Researcher: One arginine stands out at this site, a positive charge on a strand with nonpolar residues close by. Which protein does it belong to, and where is it in the sequence?

Modeller: It is R14 of a nucleotidyltransferase domain-containing protein from a candidate division KSB1 bacterium.
Target: MIVNTIVKHAKAARIILFGSRARQDAHPRSDYDVAIDDPQLTPALLAKLRAELEALPTLLNIDLVWINHAAPVLRHRILSEGKTLYE
The other landmark is E87, the negatively charged last residue of the chain shown. Between and around them lie nonpolar and aromatic residues, including I16, L17, L85 and Y86.

Researcher: And the binder?

Modeller: It is an antibody Fv, numbered straight along each chain.
Starting design: VH: EVQLVESGGGLVQPGGSLRLSCAASGFTFSDSSMSWVRQAPGKGLEWVANIQRDGGRTYYLDSLKGRFTISRDNAKNSLYLQMNSLRAEDTAVYYCARAGYRDLKDNKPWGQGTLVTVSS VL: DIQMTQSPSSLSASVGDRVTITCRASQGILSVLAWYQQKPGKAPKLLLYAITNLASGVPSRFSGSGSGTDFTLTISSLQPEDFATYYCQQKDIDTTTFGQGTKVEIK
Heavy-chain R53 and R102 both sit near R14 with the same charge, and heavy-chain S33 hydrogen-bonds to E87. On the other side, light-chain I29 and L30 cover target residues such as I2 and Y32. The structures here are modelled, and so is every verdict on binding, so read each one as a prediction and not a measurement.

Researcher: Start with the heavy-chain mutation G55R, in CDR-H2. What does an arginine do where there was no side chain?

Modeller: The modelled interface improves, and G55R is carried forward. G55 has no steady contact with the target. R55 hydrogen-bonds to the backbone of the target's S80 and packs against that residue. The likely reason is simple: a long, polar side chain can reach a backbone that glycine cannot. Light-chain S31 loses its backbone hydrogen bond to N4 along the way.

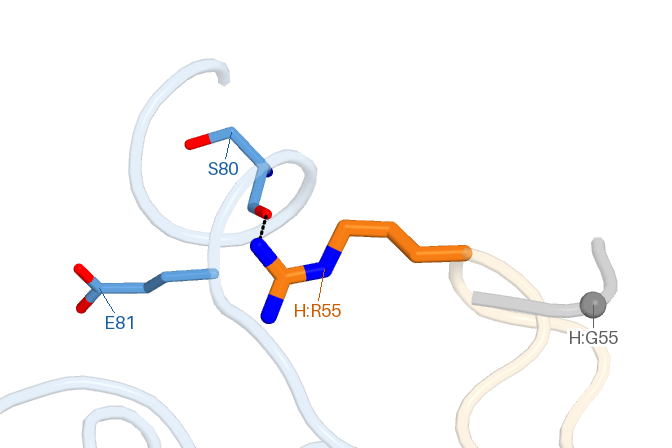
Heavy-chain G55R, with the old residue in gray, the new one in orange and the target's S80 and E81 in blue; the old binder is laid onto the new pose. These views use one predicted model apiece and draw its polar contacts as dashes; a bond that most other predictions lack is treated as absent in the text.

Researcher: Next, a triple mutant: heavy-chain Q52E/R53D with light-chain I51D. Two of these turn CDR-H2 more acidic, and the third puts a charge in CDR-L2.

Modeller: It improves the modelled interface again, and all three mutations join the best design so far. R53 had packed on R14 despite their matching charges; D53 leaves that clash behind but now has a like charge near E87. E52 keeps the hydrogen bond that Q52 made to the backbone of T84, and light-chain D51 still packs on N4. R55 also gains a hydrogen bond to T84 and packing on L79. Removing the positive charge beside R14 may help, but the three mutations arrive together, so none can claim the gain.

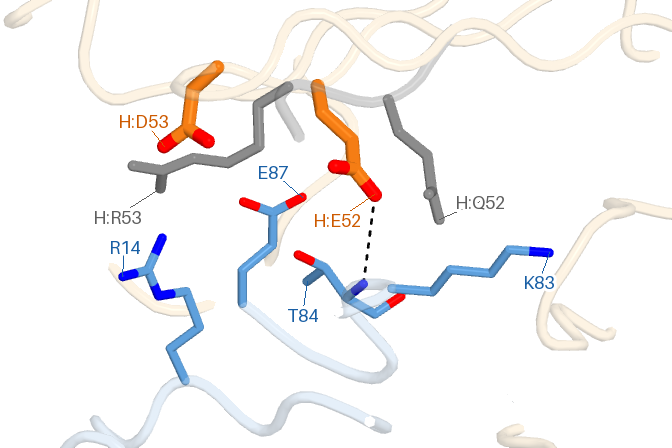
Heavy-chain R53D and Q52E, with the target's R14, K83, T84 and E87.

Researcher: Heavy-chain Y101 in CDR-H3 packs on Y86. What if Y101F strips off its hydroxyl?

Modeller: The modelled interface hardly moves, so Y101 stays. F101 keeps both the packing on Y86 and the backbone-to-backbone hydrogen bond with E87. Neither contact appears to need the hydroxyl, which fits the level result.

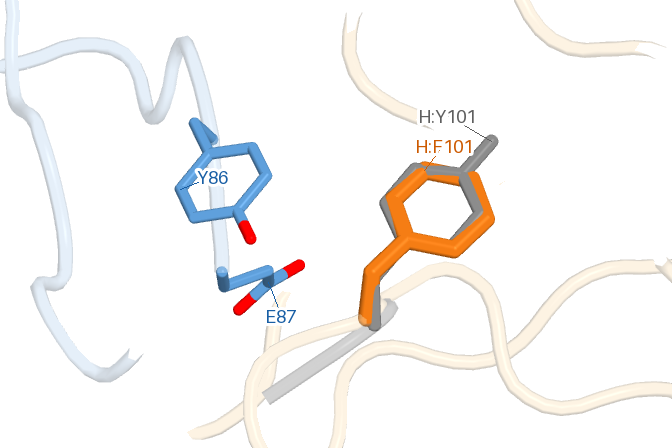
Heavy-chain Y101F, with the target's Y86 and E87.

Researcher: Heavy-chain R57Y replaces an arginine in CDR-H2 with an aromatic residue. Can tyrosine do the same work?

Modeller: Not according to the model: the interface deteriorates, and R57 is kept. R57 hydrogen-bonds to the backbone of S80, E81 and G82 and packs on K83. Y57 holds only the hydrogen bond to S80. Arginine has more hydrogen-bonding capacity than tyrosine, which probably accounts for the lost contacts.

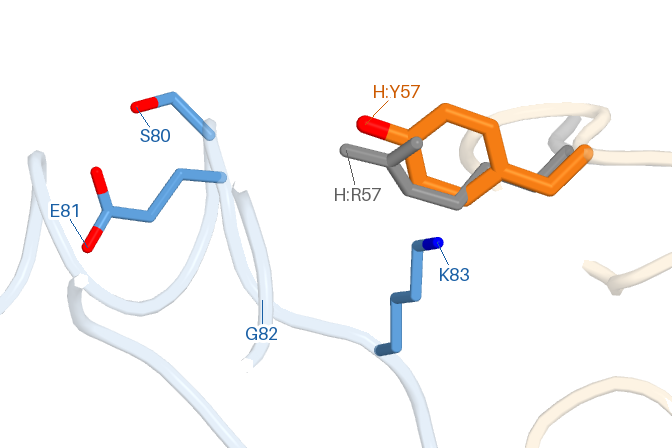
Heavy-chain R57Y, with the target's S80, E81, G82 and K83.

Researcher: Light-chain K91, in CDR-L3, only grazes T84 and L85. Does K91I change much?

Modeller: The modelled interface deteriorates sharply, and the mutation is dropped. The model cannot place I91 with confidence, so there is no new contact to interpret. The slight contacts of K91 do not explain so large a loss either. The lesson is only that swapping this charged lysine for a nonpolar residue is predicted to be costly.

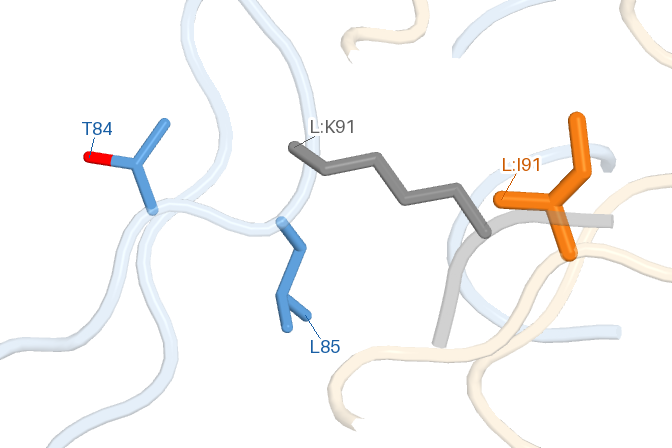
Light-chain K91I, with the target's T84 and L85.

Researcher: Go back to heavy-chain position 52. How does E52L fare?

Modeller: It makes the modelled interface deteriorate, so E52 remains. The hydrogen bond to the backbone of T84 disappears, and L52 makes only slight contact with E87. Leucine's side chain cannot hydrogen-bond, which plausibly explains that loss. The neighbouring R55 shifts too: it gains a hydrogen bond to the backbone of S80 but gives up its hydrogen bond to T84 and its packing on L79.

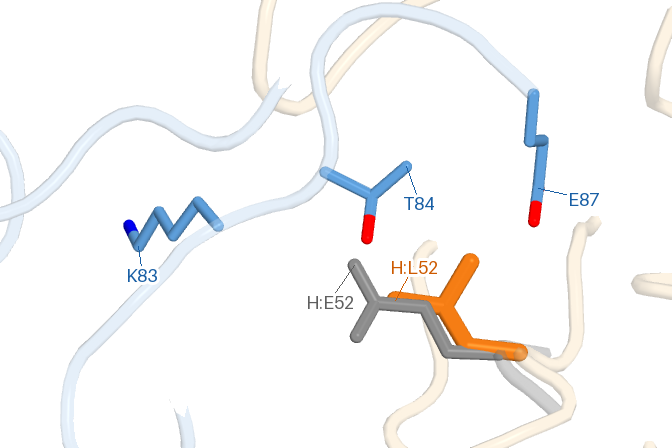
Heavy-chain E52L, with the target's K83, T84 and E87.

Researcher: Heavy-chain D54 forms a salt bridge with R14. D54W trades that charge pair for a large aromatic ring. Which does the model prefer?

Modeller: The tryptophan. The modelled interface improves, and D54W is carried forward. W54 packs on R14, I16 and L79 together. A broad, nonpolar aromatic side chain can cover both the arginine and its nonpolar neighbours, which may outweigh the lost salt bridge. E52 now hydrogen-bonds to T84 itself instead of to its backbone, while R55 no longer packs on L79.

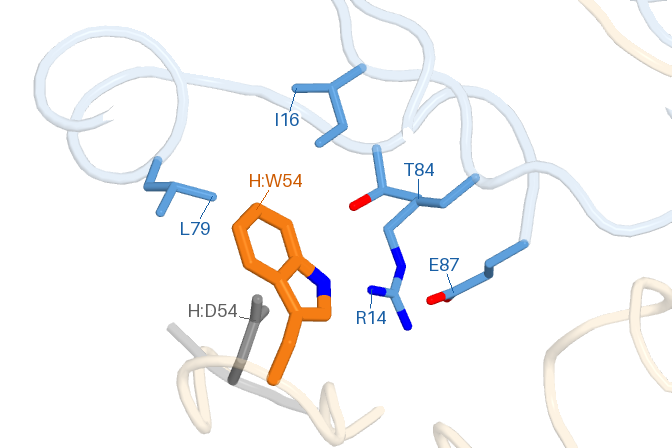
Heavy-chain D54W, with the target's R14, I16, L79, T84 and E87.

Researcher: Another triple mutant: heavy-chain R102I with light-chain Y49D/K91L. R102 packs on A12, A13 and E87 but has a like charge near R14. Y49 lies lightly against V7, K11 and Y86, and K91 now hydrogen-bonds to the backbone of T84.

Modeller: The modelled interface deteriorates sharply, and none of the three is kept. No replacement is placed confidently, so their new contacts cannot be read. The mutant removes two positive charges and an aromatic ring at once, and the damage cannot be divided among them.

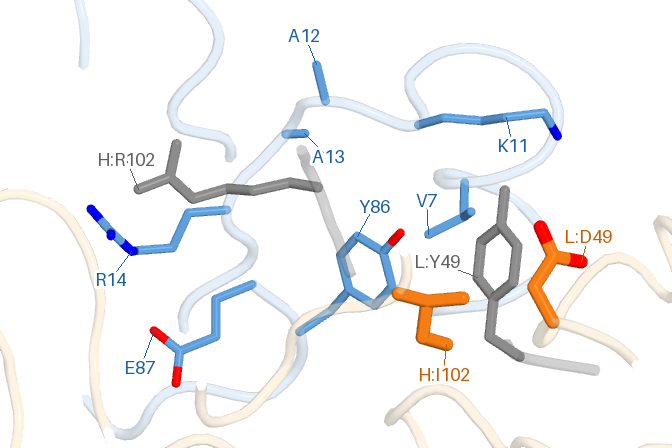
Heavy-chain R102I and light-chain Y49D, with the target's V7, K11, A12, A13, R14, Y86 and E87; the mutant is laid onto the earlier design's pose.

Researcher: Now heavy-chain W54D together with light-chain I29D/D92Y. This restores the aspartate at 54 and puts another one into CDR-L1.

Modeller: The modelled interface deteriorates, and the best design so far is unchanged. D54 recovers its salt bridge with R14 but gives up the packing on R14, I16 and L79. Light-chain D29 gains a hydrogen bond to Y32, yet loses the packing of I29 on M1, I2 and T58. Position 92 has no steady contact before or after. A polar aspartate suits that nonpolar packing poorly, though the share owed to each mutation stays open.

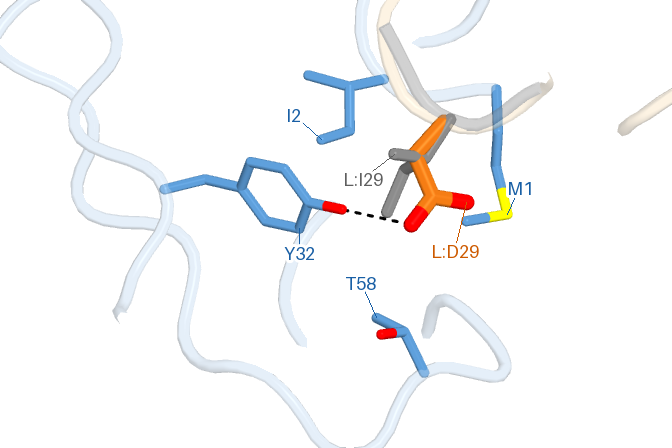
Light-chain I29D, with the target's M1, I2, Y32 and T58.

Researcher: Light-chain V32I is a much smaller step, one extra carbon in CDR-L1 against V3. Does it register?

Modeller: Yes, the modelled interface improves, and I32 enters the best design so far. The listed contact is the same in both cases, packing on V3. The larger nonpolar side chain may fill that contact better, but the contacts alone do not prove it.

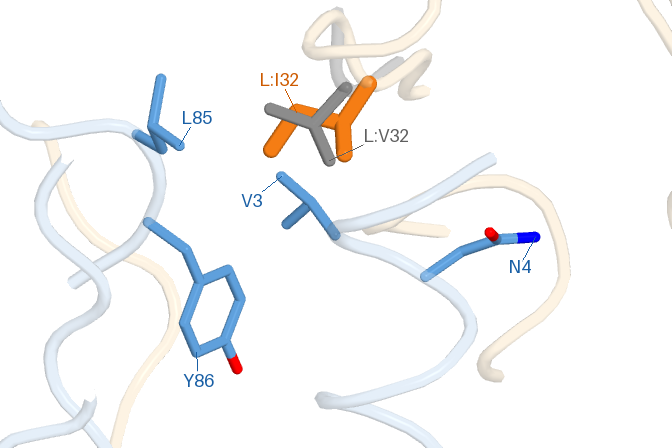
Light-chain V32I, with the target's V3, N4, L85 and Y86.

Researcher: Heavy-chain G100 in CDR-H3 makes only slight contact with E87. Would G100F put that position to use?

Modeller: F100 does make contacts, packing on T84, L85, Y86 and E87, yet the modelled interface deteriorates and G100 stays. Next door, Y101 loses both its packing on Y86 and its backbone-to-backbone hydrogen bond with E87. The bulky ring probably displaces its neighbour. New hydrogen bonds elsewhere in the heavy chain, from D31, S33 and R57, do not make up for it in the prediction.

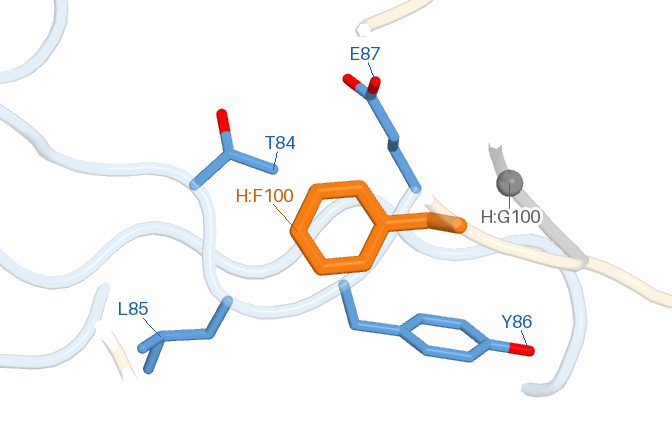
Heavy-chain G100F, with the target's T84, L85, Y86 and E87.

Researcher: Light-chain Y49 is a framework residue that now packs on Y86. What does Y49V do?

Modeller: The modelled interface deteriorates, so Y49 is retained. V49 scarcely reaches Y86, as might be expected of a smaller side chain with no aromatic ring. Heavy-chain R102 and light-chain I32 both pick up packing on Y86, but light-chain D51 loses its packing on N4.

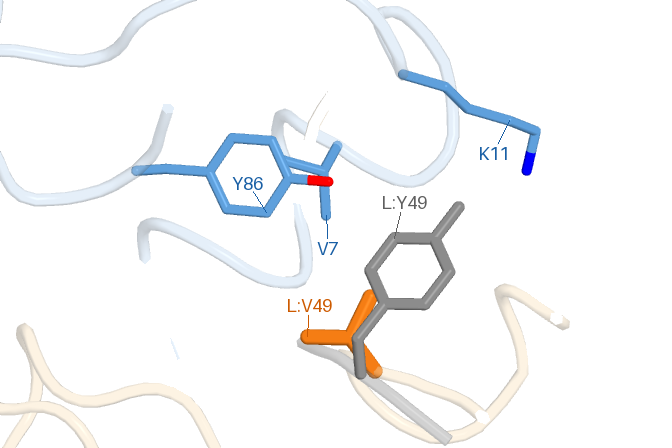
Light-chain Y49V, with the target's V7, K11 and Y86.

Researcher: Heavy-chain D53 now has a salt bridge with R14 and a like charge near E87. D53Y removes both. Which effect wins?

Modeller: Neither, it seems. The modelled interface stays about level, and D53 is kept. Y53 replaces the salt bridge with a hydrogen bond to R14. Losing an attraction and a repulsion together may roughly cancel out.

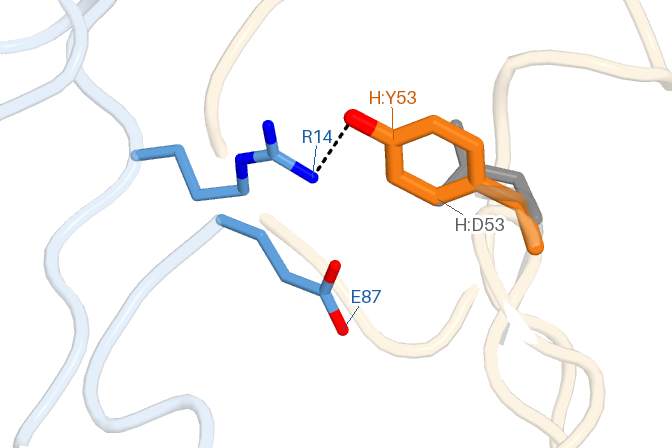
Heavy-chain D53Y, with the target's R14 and E87.

Researcher: The next mutant combines heavy-chain S33R/D53L with light-chain N53I. It offers E87 a positive charge but gives R14 a nonpolar neighbour. What happens?

Modeller: The modelled interface deteriorates sharply, and all three mutations are set aside. On paper, two of them gain contacts: R33 forms a salt bridge with E87 and packs on it, and light-chain I53 packs on V7 and K11. Heavy-chain L53, however, loses the salt bridge with R14 and only grazes E87. That loss may contribute, but the contacts do not account for the size of the drop, and the mutations cannot be separated.

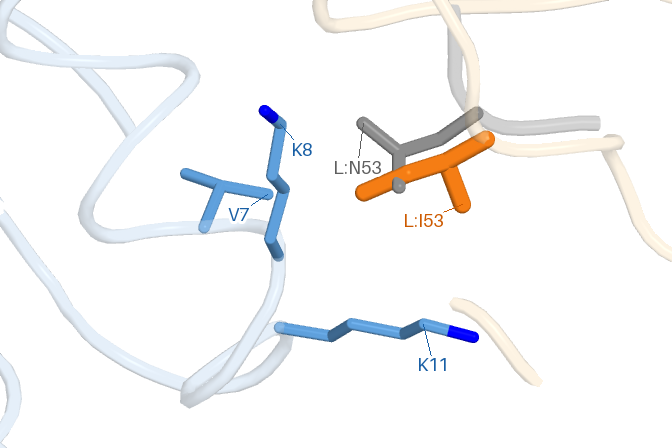
Light-chain N53I, with the target's V7, K8 and K11.

Researcher: Return to light-chain Y49. Y49H keeps an aromatic ring and adds polarity.

Modeller: Even so, the modelled interface deteriorates, and Y49 holds its place. H49 still packs on Y86 and adds a hydrogen bond to it, while light-chain D94 gains one to Q24. Those contacts look like gains, so they leave the result unexplained.

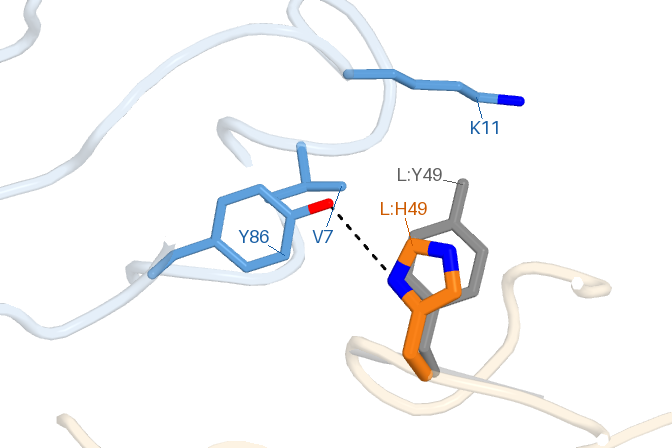
Light-chain Y49H, with the target's V7, K11 and Y86.

Researcher: Heavy-chain Y101F was level in an earlier background. Does it behave differently with W54 and I32 in place?

Modeller: No, the modelled interface is again about the same, and Y101 stays. F101 preserves the packing on Y86 and the backbone-to-backbone hydrogen bond with E87. R102 also comes to pack on Y86, without a clear benefit. Once more, the hydroxyl looks dispensable.

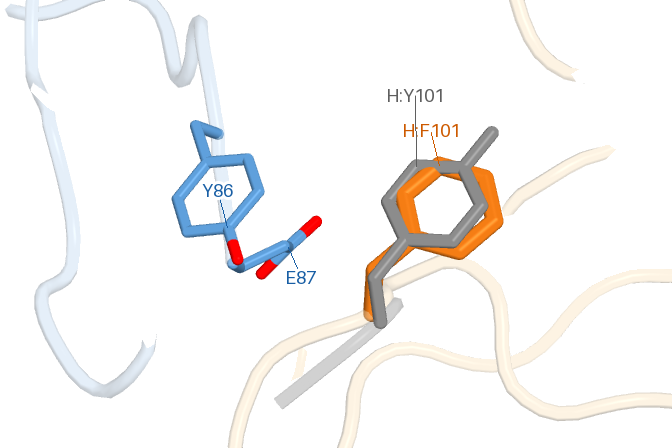
Heavy-chain Y101F in the later background, with the target's Y86 and E87.

Researcher: Then a harsher change there: heavy-chain Y101P, combined with light-chain S31V/L33V.

Modeller: The modelled interface still shows no real change, and the best design so far stands. P101 packs on Y86 but loses the backbone-to-backbone hydrogen bond with E87. V31 barely meets M1, just as S31 did, and position 33 has no steady contact either way. Light-chain K91 gains packing on L85, which might offset the lost hydrogen bond, though a combined mutant cannot settle that.

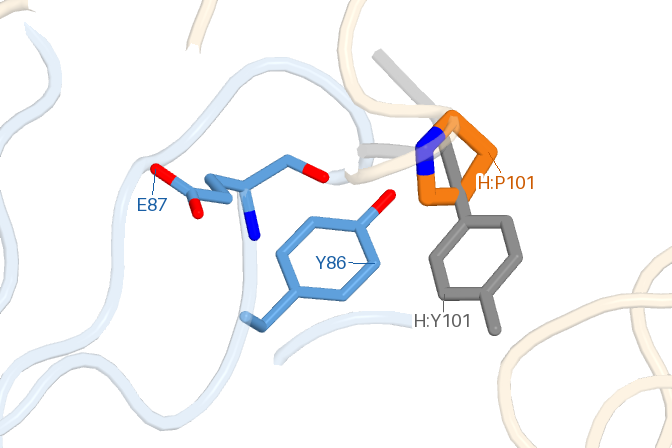
Heavy-chain Y101P, with the target's Y86 and E87.

Researcher: Light-chain L30 packs on L17, Y32 and L85. Does L30W extend that patch?

Modeller: It does, adding I2 and V34, but the modelled interface comes out about even and L30 is kept. Light-chain I93 gains packing on L85, while I29 loses its packing on M1 and T58 and its backbone-to-backbone hydrogen bond with M1. The larger ring's gains may be paid for by its neighbour.

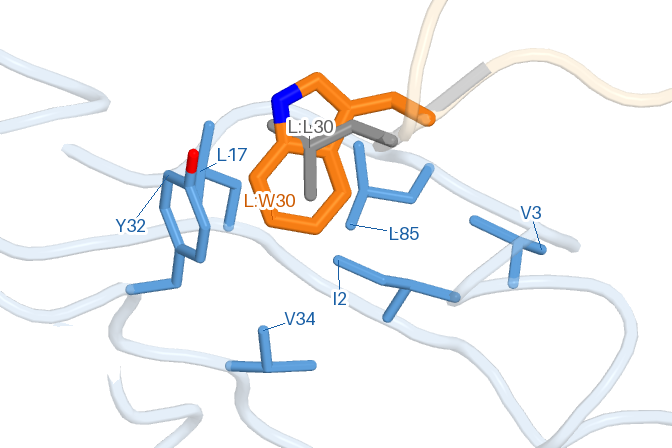
Light-chain L30W, with the target's I2, V3, L17, Y32, V34 and L85.

Researcher: So which design finishes as the best?

Modeller: The one carrying heavy-chain Q52E/R53D/D54W/G55R and light-chain V32I/I51D.
Final design: VH: EVQLVESGGGLVQPGGSLRLSCAASGFTFSDSSMSWVRQAPGKGLEWVANIEDWRGRTYYLDSLKGRFTISRDNAKNSLYLQMNSLRAEDTAVYYCARAGYRDLKDNKPWGQGTLVTVSS VL: DIQMTQSPSSLSASVGDRVTITCRASQGILSILAWYQQKPGKAPKLLLYADTNLASGVPSRFSGSGSGTDFTLTISSLQPEDFATYYCQQKDIDTTTFGQGTKVEIK
Its modelled interface is far better than the starting one, though the confidence in that interface is only moderate.

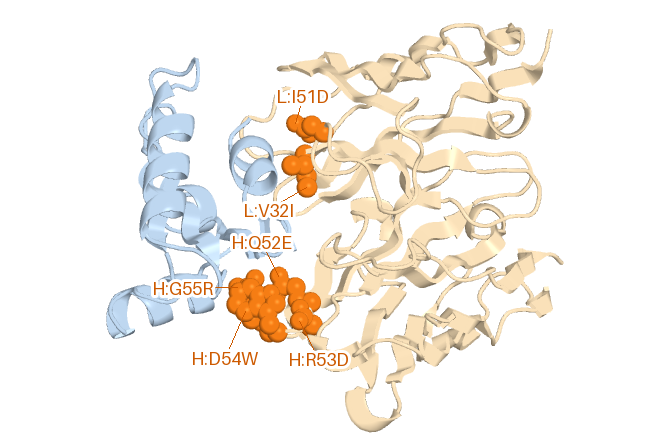
The whole final complex, with the target in pale blue, the binder in pale orange and the side chains that differ from the start as orange spheres.

Researcher: What does this target want from a binder?

Modeller: The predictions favor a heavy chain that covers R14 and its nonpolar neighbours while hydrogen-bonding along residues 79 to 84. Position 54 wants a broad aromatic, and tryptophan beats aspartate there. Positions 55 and 57 want arginine, which reaches backbone in the L79 to G82 stretch. Position 52 wants a side chain that can hydrogen-bond to T84; glutamate beats leucine, while its edge over glutamine is untested alone. At 53, aspartate and tyrosine come out level, and both keep a polar contact with R14.

In CDR-H3, keep glycine at 100, since phenylalanine there disturbs its neighbour. Position 101 is tolerant: phenylalanine matches tyrosine, and proline is accepted within a combined mutant.

The light chain should supply nonpolar packing. Isoleucine is preferred to valine at 32, and leucine and tryptophan are equivalent at 30. Isoleucine at 29 covers M1, I2, Y32 and T58, and aspartate there appears only in a losing combination. Keep tyrosine at 49, where valine and histidine both do worse, and lysine at 91, where isoleucine is very costly.

Avoid trading the hydrogen-bonding side chains at heavy-chain 52 and 57 for ones that do less, and do not count contacts alone, because several mutants gain them and still deteriorate. Doubt remains over light-chain I51D, which improves the model only in company, and over heavy-chain R102I and S33R and light-chain N53I, which fail only in company.